The target is a plasmid stabilization system protein from Flavobacteriales.

Target sequence: MSYNVVYHTQVKNDVLRAKGWYKTKQSGLEKHFSAAVTDTIKALISNPFLFEVKYKTVRTAYTAVFPYAVHYHVNEETKTITVLGVFHTALSPENWLKRQ

Starting antibody Fv, with each chain numbered sequentially: VH: QVQLVQSGAEVKKPGSSVKVSCKASGGISNAYAISWVRQAPGQGLEYLGWIYLLSGYTKYNEKFKGRVTITADKSTSTAYMELSSLRSEDTAVYYCARSDGYPTGGGGLLAYWGQGTMVTVSS VL: DVVMTQSPLSLPVTLGQPASISCRSSQSLQDPFGKDLLYWFQQRPGQSPRRLIYKASNRASGVPDRFSGSGSGTDFTLKISRVEAEDVGVYYCMQSILGSHTFGQGTKLEIK

Every structure and outcome here is computed by a prediction model, and none is measured.

Q: Heavy-chain Y32, in CDR-H1, only grazes target D39 and A64. How does Y32K compare with the starting design, the first incumbent?

A: Predicted binding is reduced, and the model cannot place the antibody reliably. The old contacts are too light to explain this, though the ring may support its own loop.

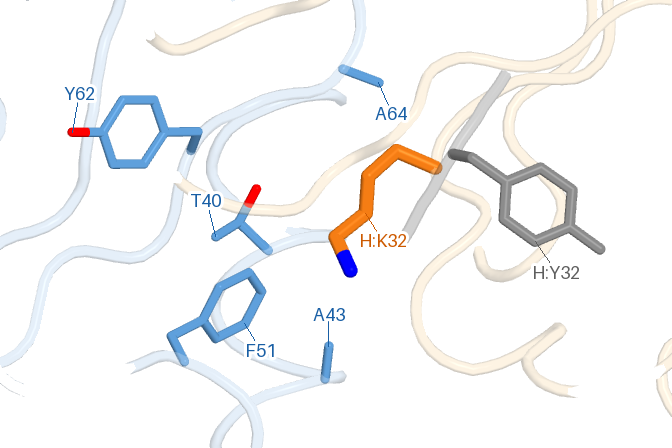
Heavy-chain Y32K, with the old side chain gray, the new one orange, and target residues including T40, F51 and A64 blue. Dashes in these pictures mark polar contacts in a single prediction; the text goes by what most predictions agree on, which may be fewer bonds.

Q: Heavy-chain A31 and A33 brush the target around A64. In CDR-H2, Y52 hydrogen-bonds to the target H32 backbone and lies against target A35, A36, D39, A64 and V65, while heavy-chain L54 meets target D39 and A43. What comes of combining A31N, A33Y, Y52L and L54K?

A: The result is a predicted loss, with no dependable pose. Any of the four changes in size or polarity could be responsible.

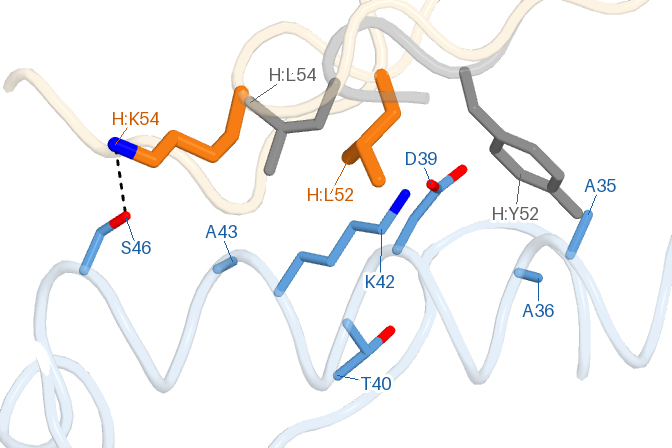
Heavy-chain Y52L and L54K beside target A35, A36, D39 and A43.

Q: Heavy-chain I28 skims target L50, and heavy-chain Y57 rests on target K31, H32 and A35. Light-chain P32 touches target W21, and light-chain F33 touches target H88 and L91. How do heavy-chain I28T and Y57F fare with light-chain P32F and F33D?

A: They reduce predicted binding and leave the complex uncertain. A charge beside the hydrophobic target L91 may be costly, but that swap is not tested alone.

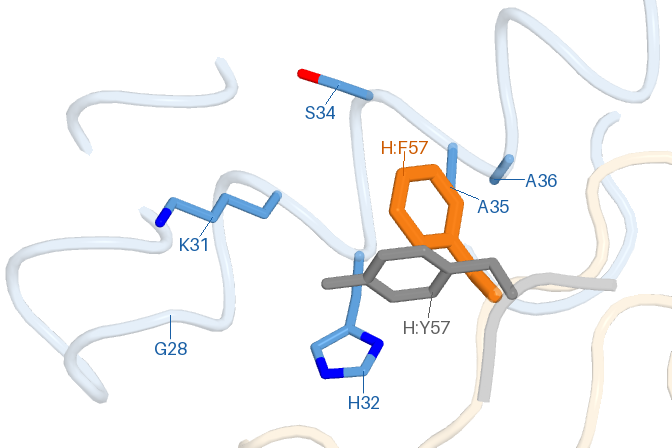
Heavy-chain Y57F overlaid on the incumbent's pose, near target K31, H32 and A35.

Q: Heavy-chain L54 contacts target D39 and A43, and its backbone hydrogen-bonds to that aspartate. What does L54K do alone?

A: Predicted binding is reduced, and no convincing pose emerges. Lysine might be expected to pair with target D39, but target K42 is also close, and a nonpolar side chain probably suits this stretch of helix better. This swap could account for the second candidate's loss.

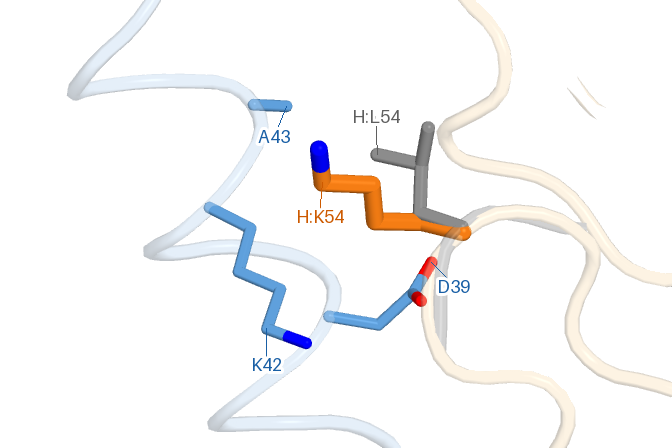
Heavy-chain L54K overlaid on the incumbent's pose, with target D39, K42 and A43.

Q: Heavy-chain A31 lightly touches the helix around target D39, where heavy-chain Y52 sits firmly. Light-chain D31 hydrogen-bonds to target H88, and light-chain L98 leans on target K25 and L29. What follows from heavy-chain A31Y and Y52A plus light-chain D31S and L98Y?

A: A predicted loss follows, without a trustworthy complex. Shortening two contacting side chains could leave gaps, and the new tyrosines could crowd their neighbours; these effects cannot be separated.

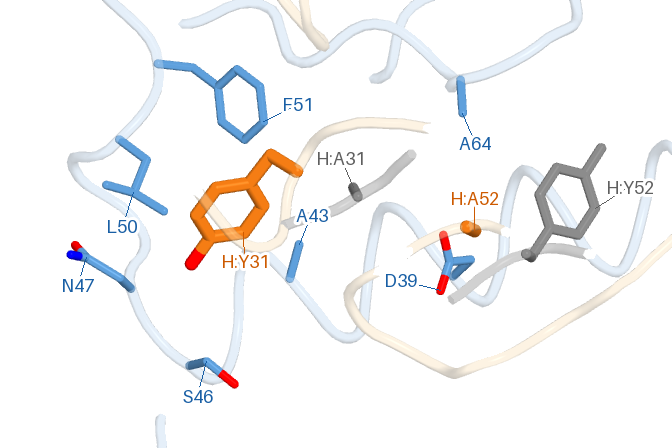
Heavy-chain Y52A and A31Y with target D39, A43, L50 and A64.

Q: Heavy-chain Y52 bridges a target helix and the loop carrying target A64 and V65. Heavy-chain K59 hydrogen-bonds to target Q26 and touches target H32. What happens with Y52K and K59N?

A: This pair reduces predicted binding, and its placement is unreliable. Lysine may be unwelcome on a largely nonpolar patch, or asparagine may be too short to reach target Q26.

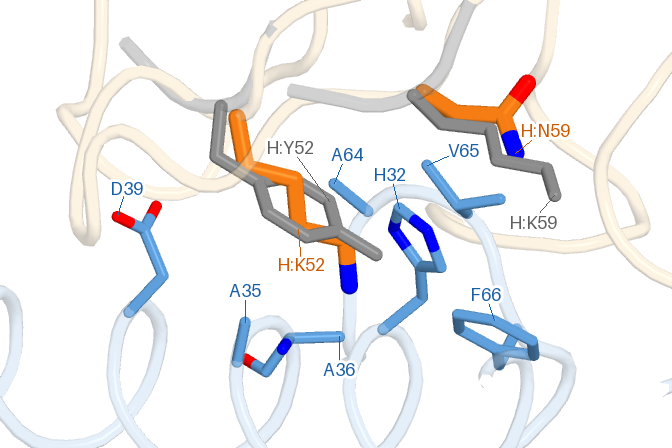
Heavy-chain Y52K and K59N overlaid on the incumbent's pose, near target H32, A36 and V65.

Q: Heavy-chain G105, in CDR-H3, just reaches target Y62, while light-chain F33 covers target H88 and L91. How does heavy-chain G105R with light-chain F33P compare?

A: Predicted binding is essentially unchanged, so the incumbent stays. The arginine finds no lasting partner, and the proline keeps the contact with target H88 but not L91. An aromatic ring at light-chain position 33 appears dispensable, at least in this pairing.

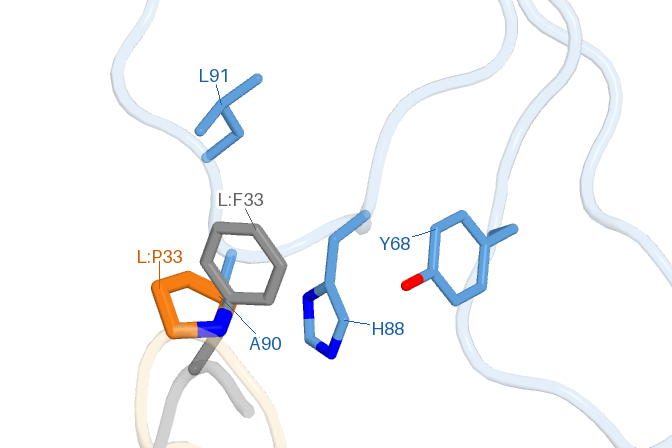
Light-chain F33P with target Y68, H88, A90 and L91.

Q: Heavy-chain I28 and S29 make faint contact with the target loop holding L50 and F51, as heavy-chain G105 and G106 do with target Y62. What is the effect of I28V, S29M, G105Q and G106T?

A: It is a predicted loss, with the binding mode unresolved. Replacing adjacent glycines may restrict CDR-H3, although the CDR-H1 swaps could also contribute.

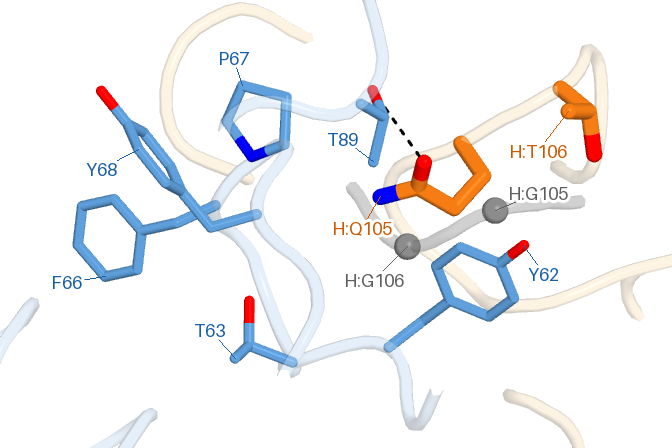
Heavy-chain G105Q and G106T near target Y62, F66 and P67.

Q: What if heavy-chain G105, with its glancing contact to target Y62, takes the single swap G105Y?

A: Predicted binding is reduced, and the model settles on no clear pose. Since arginine is tolerated here alongside light-chain F33P, the likelier difficulty is fitting a rigid ring, rather than a strict need for glycine.

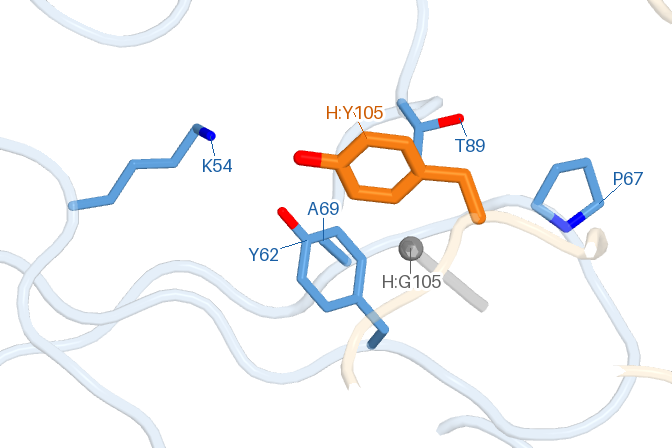
Heavy-chain G105Y overlaid on the incumbent's pose, with target K54, Y62 and P67.

Q: Heavy-chain Y57, in CDR-H2, lies along target K31, H32 and A35. How does Y57M fare?

A: It brings a predicted loss and an uncertain complex. A long, flexible methionine may fit this helical surface poorly, and it lacks a hydroxyl for polar contacts.

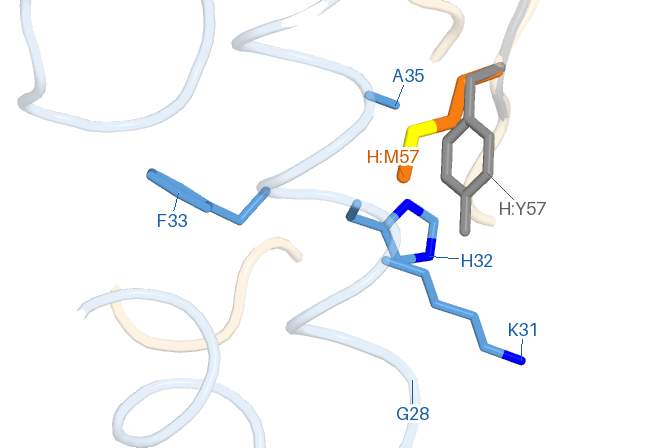
Heavy-chain Y57M overlaid on the incumbent's pose, beside target K31, H32 and A35.

Q: Light-chain H101, in CDR-L3, makes no consistent contact with the target. What does H101F do?

A: Predicted binding is improved, and this candidate becomes the incumbent. The phenylalanine has no regular target contact either, but the heavy chain's contacts shift. Heavy-chain Y57 gains a hydrogen bond to target H32 and leaves target K31, while heavy-chain W50 and Y52 lose their respective packing and hydrogen bond with target H32. The effect is probably indirect, perhaps through packing between the antibody's two domains.

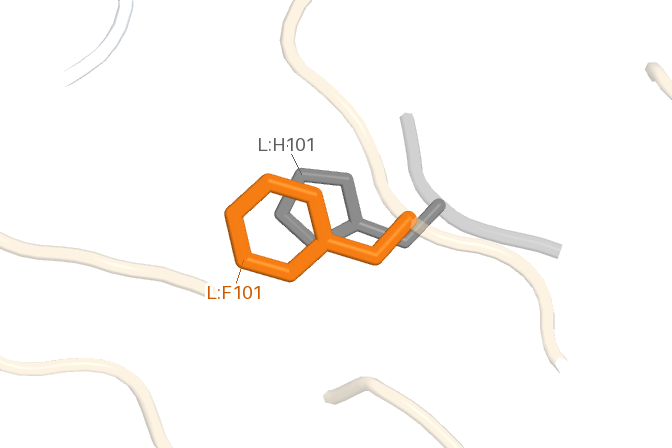
Light-chain H101F, with no target residue close enough to draw.

Q: In the new incumbent, heavy-chain Y102 touches and hydrogen-bonds to target E52, while heavy-chain G107 has no stable target partner. What comes of Y102F with G107N?

A: The predicted loss is large, and no reliable pose remains. Phenylalanine lacks the hydroxyl that can bond to a glutamate, and asparagine may disturb the glycine-rich loop. Either could be the cause.

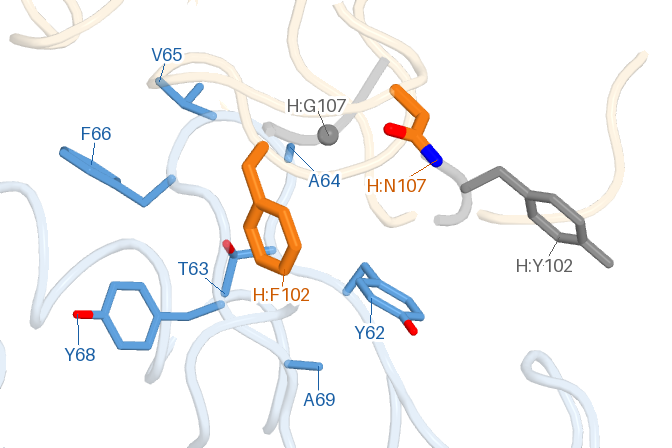
Heavy-chain Y102F and G107N overlaid on the incumbent's pose, near target Y62, A64 and F66.

Q: Heavy-chain Y52 now sits against target A36, D39, A64 and V65, and light-chain F33 still meets target H88 and L91. How do heavy-chain Y52W and light-chain F33T perform?

A: Together they reduce predicted binding, leaving the placement in doubt. Tryptophan may be too bulky for the space between the target's helix and loop, though the threonine may share the blame.

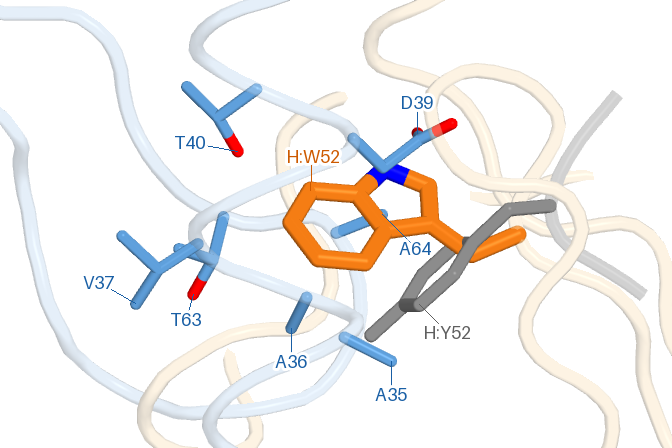
Heavy-chain Y52W overlaid on the incumbent's pose, with target A36, D39 and A64.

Q: Heavy-chain S55 hydrogen-bonds through both backbone and side chain to target D39, which heavy-chain Y52 also touches. What happens when Y52F and S55A each remove a hydroxyl?

A: Predicted binding is sharply reduced, and the complex is poorly defined. Alanine cannot make serine's side-chain bond to the carboxylate, which makes S55A a plausible cause, although it is not isolated.

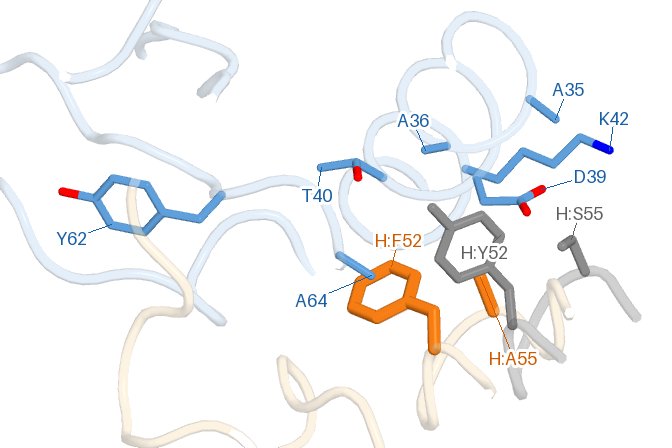
Heavy-chain Y52F and S55A beside target A36, D39 and A64.

Q: Heavy-chain G101, in CDR-H3, has no persistent target contact. How does G101I compare with the incumbent?

A: Predicted binding is about the same, and the swap is not kept. Isoleucine reaches target T40, F51, Y62 and T63. Heavy-chain I28 and P103 also pick up target F51, and heavy-chain Y102 pairs backbones with target Y62. However, heavy-chain Y52 loses its packing with target A64, as does heavy-chain S55 with target D39, which may offset the additions.

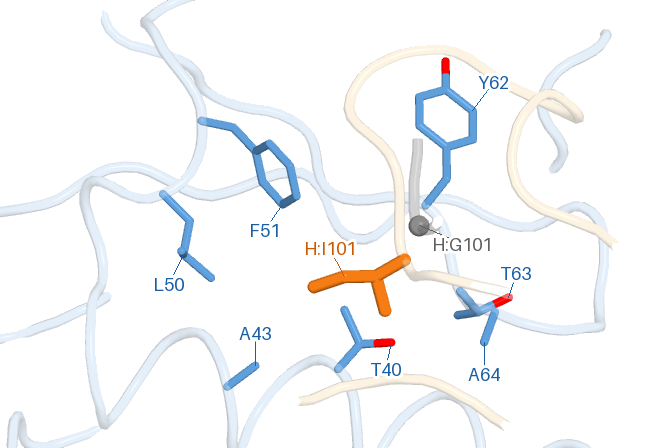
Heavy-chain G101I among target T40, F51, Y62 and T63.

Q: Heavy-chain Y52 spans target A36, D39, A64 and V65, heavy-chain G101 and T104 lack regular target contacts, and light-chain L98 rests on target K25 and L29. What results from heavy-chain Y52L, G101I and T104S with light-chain L98I?

A: A predicted gain results, and all four swaps enter the incumbent. Heavy-chain L52 lies on target A35, A36 and D39, and heavy-chain I101 meets target F51. Heavy-chain S104 stays unengaged, heavy-chain S55 loses its packing against target D39, and light-chain I98 only brushes target Q26 and L29. The smaller leucine may complement the added isoleucine in CDR-H3, but no single swap can be credited.

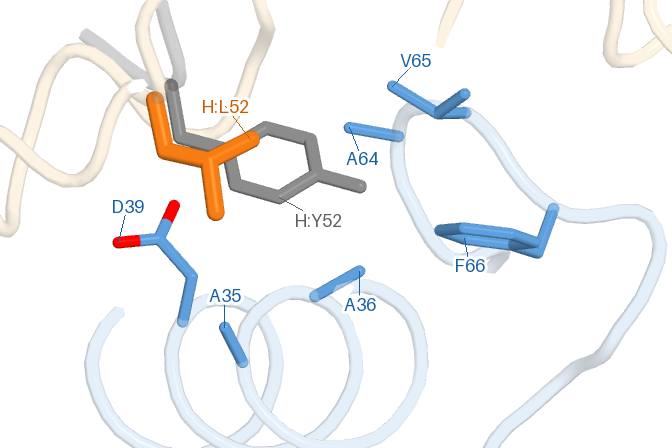
Heavy-chain Y52L with target A35, A36, D39 and V65.

Q: Heavy-chain Y57 hydrogen-bonds to target H32 and lies against it and target A35, while light-chain I98 hardly reaches target Q26 and L29. How does heavy-chain Y57T with light-chain I98L fare?

A: Predicted binding is greatly improved, making this candidate the incumbent. The threonine sits on target A35, and the restored leucine regains target K25 and L29. The backbones of heavy-chain T58 and L54 gain hydrogen bonds to target H32 and D39 respectively, and heavy-chain L54 shifts its packing from target A43 to D39. Heavy-chain S29 lets go of target L50, and heavy-chain L52 of target D39. Unlike the longer methionine, threonine may let the CDR-H2 backbone approach the helix, though the light-chain swap could share the credit.

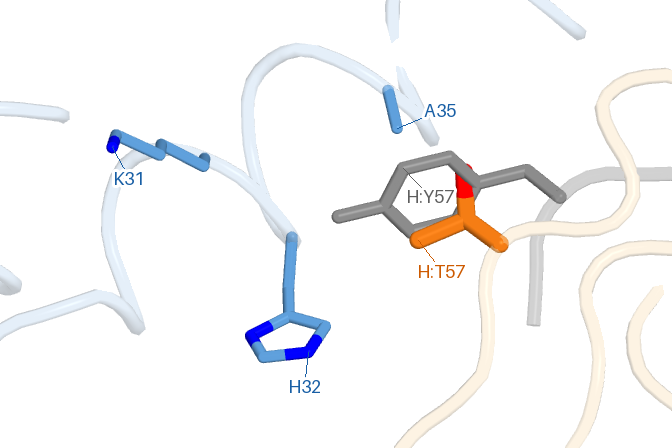
Heavy-chain Y57T beside target K31, H32 and A35.

This candidate ranks best overall, with a large predicted gain over the start and a confidently modelled interface. It carries heavy-chain Y52L, Y57T, G101I and T104S, plus light-chain H101F.

Its sequence: VH: QVQLVQSGAEVKKPGSSVKVSCKASGGISNAYAISWVRQAPGQGLEYLGWILLLSGTTKYNEKFKGRVTITADKSTSTAYMELSSLRSEDTAVYYCARSDIYPSGGGGLLAYWGQGTMVTVSS VL: DVVMTQSPLSLPVTLGQPASISCRSSQSLQDPFGKDLLYWFQQRPGQSPRRLIYKASNRASGVPDRFSGSGSGTDFTLKISRVEAEDVGVYYCMQSILGSFTFGQGTKLEIK

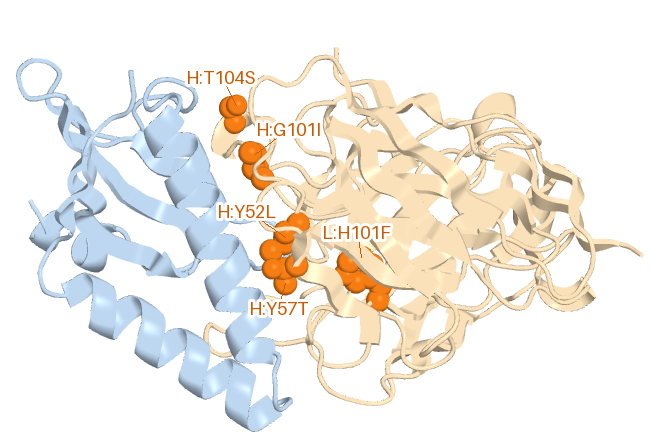
The whole final complex, with the target pale blue, the binder pale orange, and side chains that differ from the start as orange spheres.

The predictions favor a CDR-H2 that fits closely along the target helix from H32 to D39. On the heavy chain, that means leucines at 52 and 54, a compact threonine at 57, and serine at 55 to hydrogen-bond with target D39. Heavy-chain W50 adds an aromatic surface against target H32, V65 and F66, and heavy-chain K59 reaches target Q26. In CDR-H3, the favored design sets hydrophobic I101 and aromatic Y102 against target F51, although the isoleucine alone brings no predicted gain.

On the light chain, the predictions favor D31 bonding to target H88, P32 against target W21, leucine at 98 against target K25 and L29, and phenylalanine at 101 behind the interface.

The clearest swaps to avoid are on the heavy chain: lysine at 32 or 54, methionine at 57 and tyrosine at 105, each a predicted loss by itself. Removing the hydroxyl of heavy-chain S55 or Y102 also looks risky, though those large predicted losses come from paired swaps.